The binder covers a largely helical surface of its target, an excisionase-family DNA binding domain-containing protein from Eubacteriales. Methionine, leucine and aromatic side chains make much of this surface hydrophobic, with acidic residues alongside.

The target sequence is: MDCKEIREMYKLMFAEYPDIVTVKDLQTMLGISRHAAYDLLGEGEISCIRLGNAYKIPKINVINYVLKSPCGQTRVSA

The binder is a nanobody, which starts as: EVQLVESGGGVVQPGGSLRLSCAASGFTSRLIFMYWYRQAAGIERELIASISIGGGGKYVDSVKGRFTISRDNSENTMYLQMNSLRAEDTGLYYCTALARSRISSRSFSFNFYWGQGTLVTVSS

Folding the sequences together gives this model.
């Protein structure tokens, strides 16, 4: 299975989520705690816009974060 | 390291039923999504059903209404109830999963795992 197929599968899996997701959505999408979600956002691991106490998180940025693990082993080796 | 082991495949007549199971084992991994794929001879693997950690199954049109996906998060086990089986349902059925592992206090790794498959044969 190549990285393109994995990307299309992730897009399908998250199709039910809006293009801009909440922290609660992020927790569900990644199966992580509230604390871990805020850590990822605060460190910039997942790019977002913060408006007061609310985070506006582009779904594509969540998908790209997930992809870096399985696609990291397909990085150019030659 | 997540390992997925399918069971429940077999030979059944058209119109019959089978229940597939996928048992996940491994340490420190959380299974975010689980899937059933199938592959008939001479055909590329096709996704047939998916289920998220929160529940709620999704299906391709060819199995909708006949197949039901479910999961038991406490046992890390997924099921596929297959009813009204047809000859075209014959194939090797794979369990797959998206697993999340913690790398550090603030970092995660996501990996996609495949089982070895369980054979389903629908013939008269």
């Amino acid at each position: 299975m190549d990285c393109k197929e994995i990307r299309e599968m992730y897009k399908l899996m998250f199709a039910e989520y809006p293009d801009i997701v909440t922290v609660k959505d992020l927790q569900t999408m990644l199966g992580i705690s509230r604390h871990a979600a805020y850590d990822l956002l605060g460190e910039g691991e997942i790019s977002c816009i913060r408006l007061g106490n609310a985070y506006k998180i582009p779904k594509i940025n969540v998908i790209n974060y997930v992809l870096k693990s399985p696609c990291g082993q397909t990085r150019v080796s030659a | 390291e997540v390992q997925l082991v399918e069971s429940g495949g077999g030979v059944v007549q058209p119109g019959g039923s089978l229940r597939l199971s996928c048992a996940a084992s491994g340490f420190t991994s959380r299974l975010i999504f689980m899937y059933w794929y199938r592959q008939a001879a001479g055909i590329e693997r096709e996704l047939i059903a998916s289920i998220s950690i929160g529940g709620g199954g999704k299906y391709v049109d060819s199995v909708k209404g006949r197949f039901t996906i479910s999961r038991d998060n406490s046992e890390n086990t997924m099921y596929l109830q297959m009813n009204s089986l047809r000859a075209e349902d014959t194939g090797l059925y794979y369990c797959t999963a998206l697993a999340r592992s913690r790398i550090s206090s603030r970092s995660f790794s996501f990996n996609f795992y495949w089982g070895q498959g369980t054979l389903v044969t629908v013939s008269s």

All structures and changes in binding described here come from computation, not from measurement. Residues are numbered sequentially along each chain, without an antibody numbering scheme. Each candidate makes substitutions in the current lead, initially the starting nanobody, and is compared with it.

Are Phe33Lys, Leu98Val and Phe108Leu together expected to increase affinity? Phe33 in CDR1 rests on target Met13 and Phe14. In CDR3, Leu98 meets target Tyr10 and Val66, while Phe108 meets target Ile32 and Ala36 and makes a backbone hydrogen bond to Tyr65. No, a decrease is expected. The candidate cannot be placed reliably on the target. Poorer hydrophobic packing may be responsible, but no single substitution can be blamed.

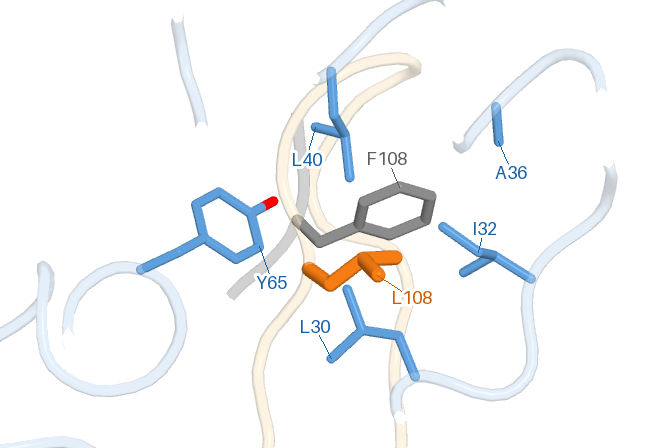
Phe108Leu is shown with the old side chain in gray, the new one in orange, and target Leu30, Ile32, Ala36, Leu40 and Tyr65 in blue. In every panel, a dashed line is a polar contact in that particular model; some don't hold up in repeat predictions, and the text doesn't count them.

Do Arg30Leu, Ser109Glu and Phe110Leu sacrifice predicted binding strength? Arg30 grazes target Gly31, and Ser109 grazes target Ser69. Phe110 lies against target Leu30, Tyr65 and Val66, with a backbone hydrogen bond to Ser69. Yes, predicted strength falls, and no dependable binding arrangement emerges. Losing the well-packed ring is a plausible cause, though this candidate does not isolate it.

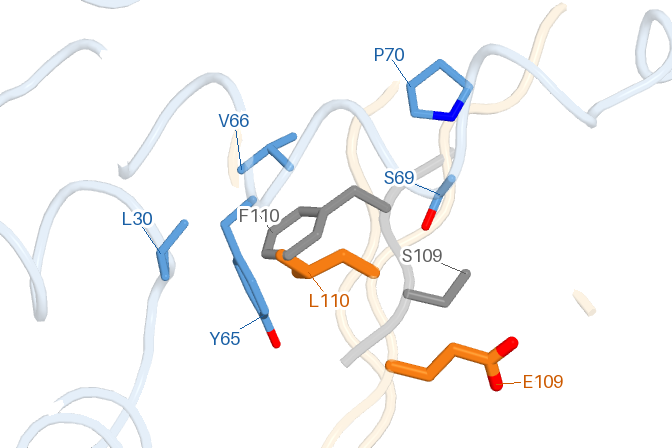
Phe110Leu and Ser109Glu appear beside target Leu30, Tyr65, Val66, Ser69 and Pro70.

Is the Arg30Trp candidate, which replaces the CDR1 arginine grazing target Gly31, predicted to lose affinity? No, modelled affinity is about the same. The tryptophan finds no lasting partner, and binder Arg106 stops packing against target Asp39. A large hydrophobic ring probably offers little without a surface to lie on.

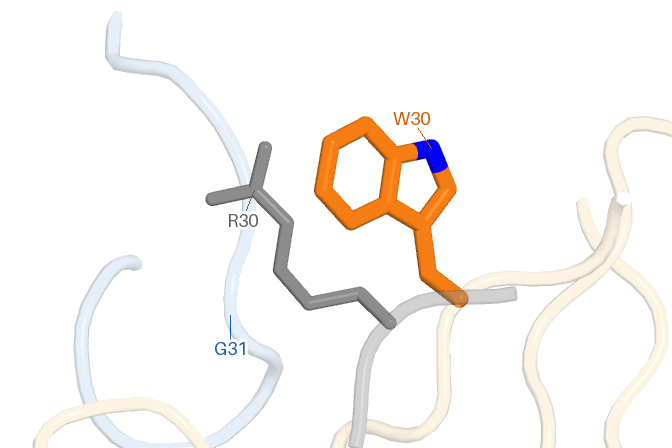
Arg30Trp is shown near target Gly31.

Would the binder be expected to bind better or worse after Phe33Gly, Ile53Leu and Arg106Ser? Phe33 covers target Met13 and Phe14, Ile53 in CDR2 has no consistent contact, and Arg106 in CDR3 forms salt bridges with target Asp39 and Glu43. Better, by prediction, and this candidate becomes the current lead. Ser106 rests against Asp39 and hydrogen-bonds to Glu43, while Gly33 only brushes Met13 and Leu53 skims target Thr28, Leu30 and Gly31. Elsewhere, binder Arg30 gains a hydrogen bond to the target's Gly31 backbone, binder Tyr37 gains one to target Glu5, and binder Ser50 meets target Leu12. Smaller side chains may let the surfaces settle together, but the credit belongs to the set.

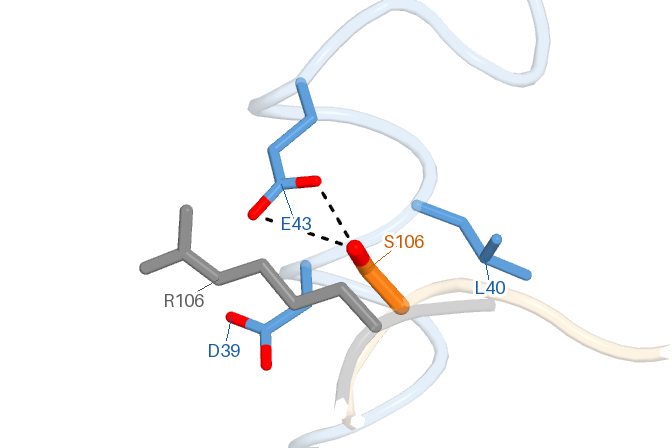
Arg106Ser is shown with target Asp39, Leu40 and Glu43.

After Phe108Tyr, is the binder predicted to bind more or less avidly? Phe108 now sits against target Ile32, Ala36 and Leu40. Apparently neither, as computed binding looks unchanged. Tyrosine loses the Ala36 contact but keeps the others, including the backbone hydrogen bond to target Tyr65, which suggests that either aromatic ring suits this patch. The current lead keeps phenylalanine.

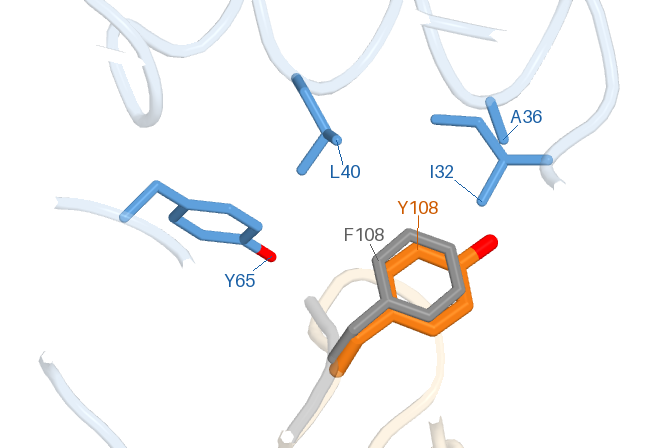
Phe108Tyr is shown among target Ile32, Ala36, Leu40 and Tyr65.

How would you describe the predicted impact of Gly57Ala, at a CDR2 position with no regular target contact? Negligible, most likely. Alanine makes no such contact either, so its methyl group presumably has nothing to add.

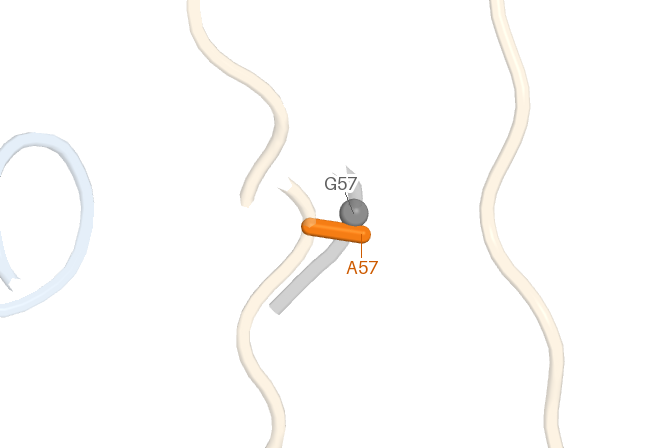
Gly57Ala is shown with no target residue near enough to draw.

Is Phe110Ile expected to increase affinity? This CDR3 ring touches target Leu30, Tyr65, Val66 and Ser69, and its backbone hydrogen-bonds to Ser69. No, a large decrease is expected, and the complex can no longer be modelled with confidence. Isoleucine is hydrophobic too, so the site probably needs the reach and flat shape of the ring. The earlier candidate containing Phe110Leu agrees with that reading.

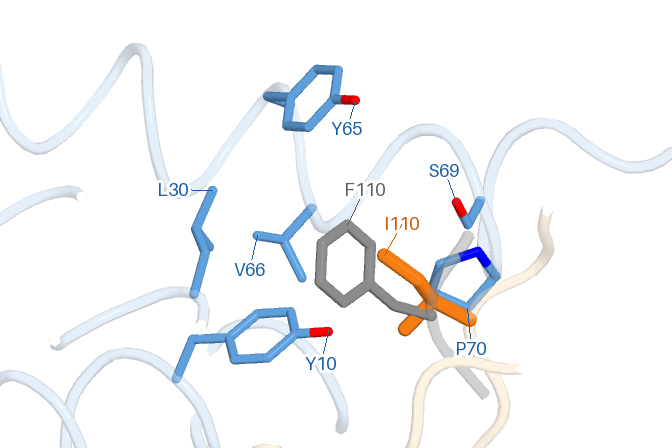
Phe110Ile, laid onto the earlier design's pose, is shown with target Tyr10, Leu30, Tyr65, Val66, Ser69 and Pro70.

Does Ile32His, at the binder's CDR1 contact with target Leu30, sacrifice predicted binding strength? Yes, a great deal of strength is lost in the prediction. There is no trustworthy arrangement to inspect, but a polar imidazole is likely a poor replacement for an aliphatic side chain pressed against leucine.

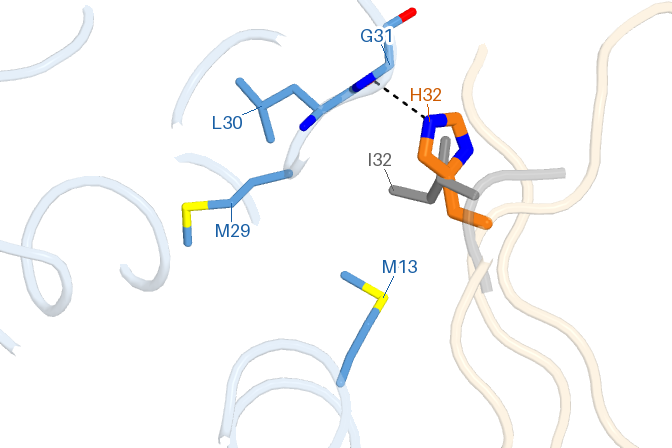
Ile32His is shown beside target Met13, Met29, Leu30 and Gly31.

Is the Arg100Gly candidate expected to lose affinity? Arg100 in CDR3 hydrogen-bonds to the backbone of target Leu30 and Gly31 and leans on target Ile32. Yes, predicted affinity is lost. Glycine holds none of these contacts. Binder Arg30 also loses its bond to Gly31, and binder Ser50 leaves target Leu12 and Met13, although Ser106 gains packing against target Glu43. The arginine probably anchors CDR3 by donating hydrogen bonds to the carbonyls of the target backbone.

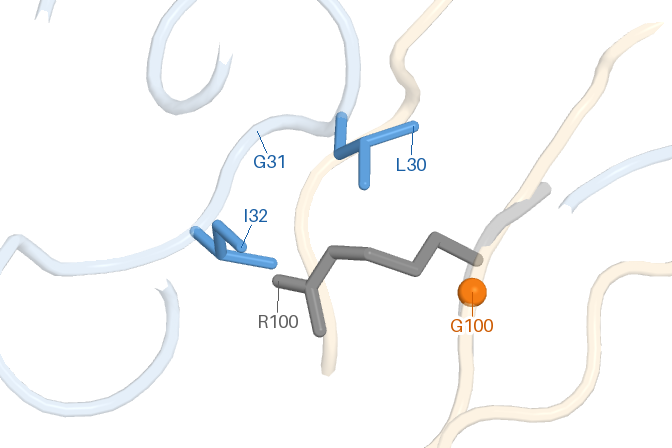
Arg100Gly is shown with target Leu30, Gly31 and Ile32.

Would modelled binding be better or worse after Ile51Thr, where the CDR2 isoleucine only brushes target Met13? Neither, it should be similar. Threonine has no stable contact. Elsewhere, gains that include a salt bridge from binder Glu44 to target Lys4 may offset lost contacts with target Glu5 and Met13. The substitution is not kept.

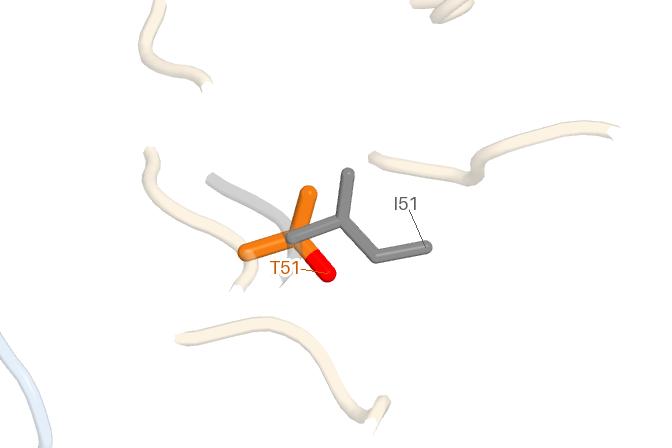
Ile51Thr is shown without target residues, none being close enough.

After Lys58Gly, which removes a CDR2 side chain lying against target Leu12 and Glu16, is the binder predicted to bind more or less avidly? More avidly, the prediction suggests, and Gly58 joins the current lead. Glycine makes only glancing contact with Leu12, and binder Arg30 stops packing against target Gly31. These contacts do not explain the gain, though less bulk or a freer backbone might.

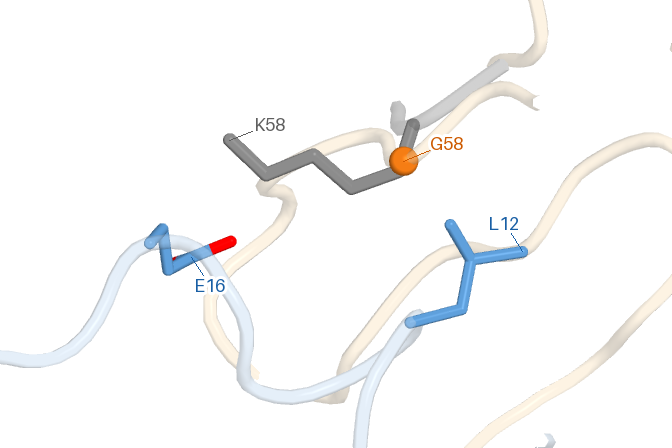
Lys58Gly is shown next to target Leu12 and Glu16.

What is the expected impact of Ser52Arg, at a CDR2 serine that rests on target Met13? Negative, most likely. Yet arginine touches target Met13, Phe14 and Tyr17, hydrogen-bonds to the Met13 backbone and forms a salt bridge with Glu16. Meanwhile, binder Phe112 loses target Tyr10. Confining a long, charged side chain may cost more than its new contacts return.

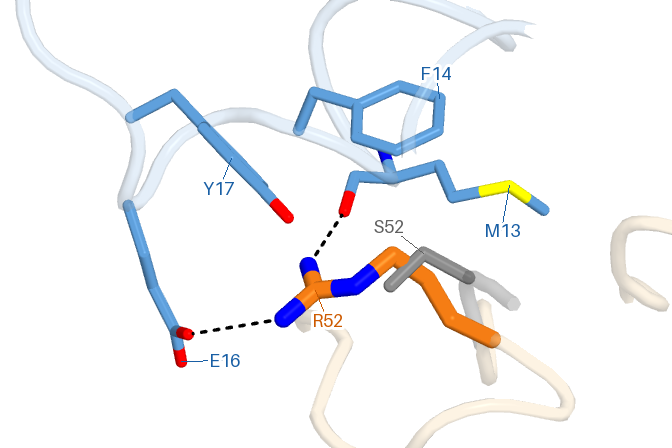
Ser52Arg is shown with target Met13, Phe14, Glu16 and Tyr17.

Is Ser101Lys, at a CDR3 position that holds no contact with the target, expected to increase affinity? No, essentially no change is expected. Lysine also finds no partner, and its charge probably stays in the solvent.

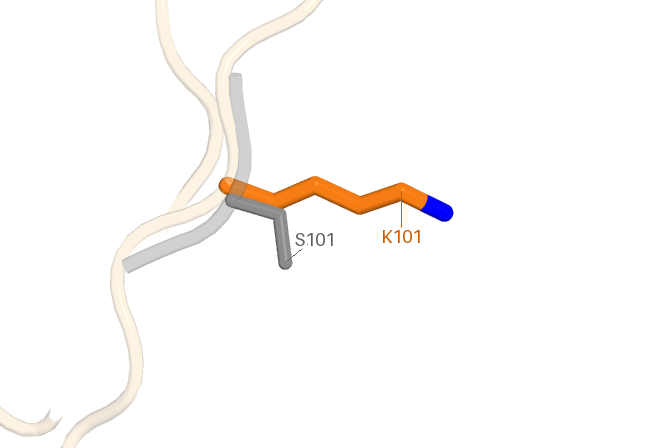
Ser101Lys is shown with no target residue within drawing range.

Does Phe112Val sacrifice computed binding strength? Phe112 in CDR3 spans target Met1, Ile6, Met9 and Tyr10. Yes, computed strength drops. Valine keeps Met1 and Met9 but loses Ile6 and Tyr10, and binder Tyr37 loses its hydrogen bond to target Glu5. Valine seems too short to cover this hydrophobic stretch.

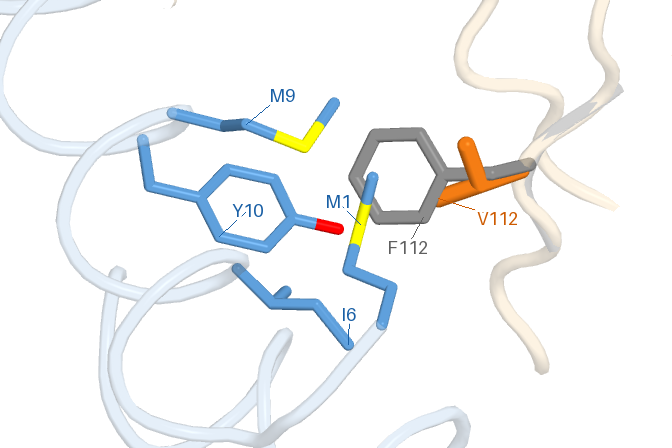
Phe112Val is shown against target Met1, Ile6, Met9 and Tyr10.

Is the Ser52Asp candidate, which replaces the serine resting on target Met13, predicted to lose affinity? No, it gains predicted affinity and becomes the current lead. Aspartate lies against target Phe14, and the binder shifts. Binder Ile32 reaches target Val66, while framework Glu44 touches target Lys4 and framework Arg45 makes a backbone hydrogen bond to it. Binder Tyr35 gives up a hydrogen bond to the target's Met9 backbone, and Tyr37 loses target Glu5 and Met9. The benefit may come from this reseating, since simple charge pairing with nearby target Glu16 would favor arginine.

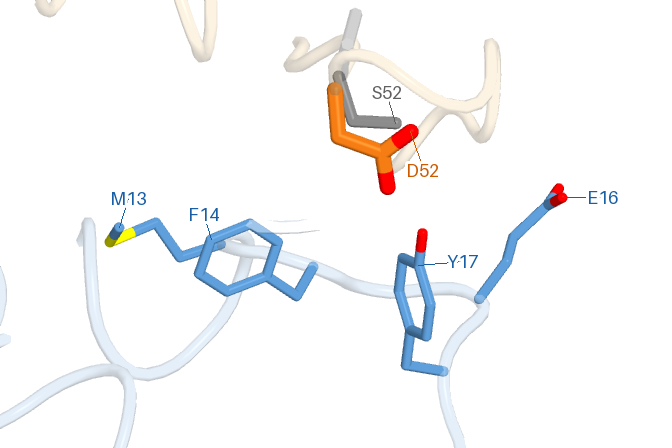
Ser52Asp is shown with target Met13, Phe14, Glu16 and Tyr17.

Would the binder be predicted to bind better or worse after Phe108Pro? Phe108 still covers target Ile32, Ala36 and Leu40, with its backbone bonded to target Tyr65. Far worse, according to the prediction. Proline merely skims Tyr65, and contacts elsewhere with target Val66, Lys4 and Asp39 are lost, although binder Trp114 gains backbone hydrogen bonds with target Arg75 and Ser77. Proline has neither an aromatic ring nor a backbone NH, so it likely undermines packing and hydrogen bonding at once.

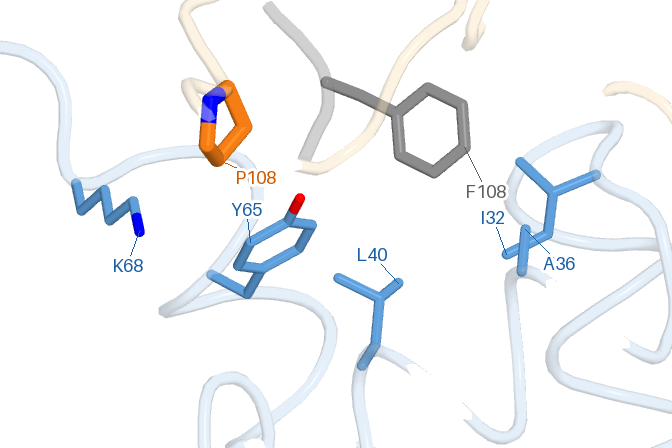
Phe108Pro is shown among target Ile32, Ala36, Leu40, Tyr65 and Lys68.

After Gly56His, Arg100Tyr and Phe108Asp, is the binder expected to bind more or less avidly? Gly56 in CDR2 grazes target Glu16, Arg100 holds the backbone of target Leu30 and Gly31, and Phe108 covers target Ile32, Ala36 and Leu40. Much less avidly, by prediction, with no credible placement on the target. Putting a charge on a hydrophobic patch and removing the arginine's hydrogen bonds are both plausible causes, but the three substitutions cannot be separated.

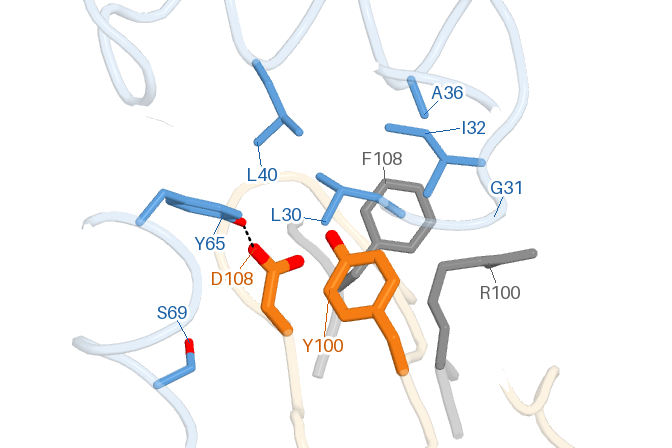
Phe108Asp and Arg100Tyr are shown with target Leu30, Gly31, Ile32, Ala36, Leu40, Tyr65 and Ser69.

The best design overall carries Phe33Gly, Ser52Asp, Ile53Leu, Lys58Gly and Arg106Ser. It is predicted to bind far better than the starting nanobody, and its interface is modelled with moderate confidence.

Its sequence is: EVQLVESGGGVVQPGGSLRLSCAASGFTSRLIGMYWYRQAAGIERELIASIDLGGGGGYVDSVKGRFTISRDNSENTMYLQMNSLRAEDTGLYYCTALARSRISSSSFSFNFYWGQGTLVTVSS

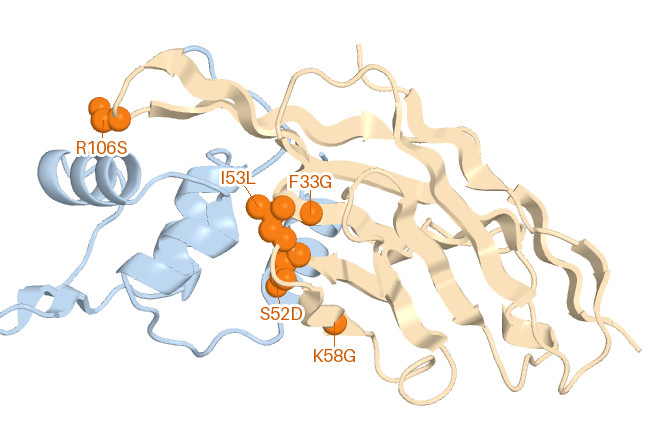
The whole final complex is shown with the target in pale blue, the binder in pale orange, and side chains that differ from the start as orange spheres.

What, then, does this target want from a binder? The predictions favor aromatic side chains along CDR3: Phe108 or a tyrosine against target Ile32 and Leu40, Phe110 against target Leu30, Tyr65 and Val66, and Phe112 against target Met1 and Met9. They also favor the binder's aliphatic Ile32 beside target Leu30, and Arg100 to hydrogen-bond with the target backbone.

Around this core, the predictions prefer compact residues: aspartate at binder position 52, glycine at 58, and Gly33 and Ser106 as a set with Leu53. The single substitutions at binder positions 30, 51, 57 and 101, which had little or no target contact when changed, make little predicted difference.

The predictions argue against trading the CDR3 rings for smaller, nonaromatic side chains, placing histidine at binder position 32, stripping away Arg100, or putting arginine at 52. Extra contacts, even salt bridges, do not by themselves mean stronger predicted binding.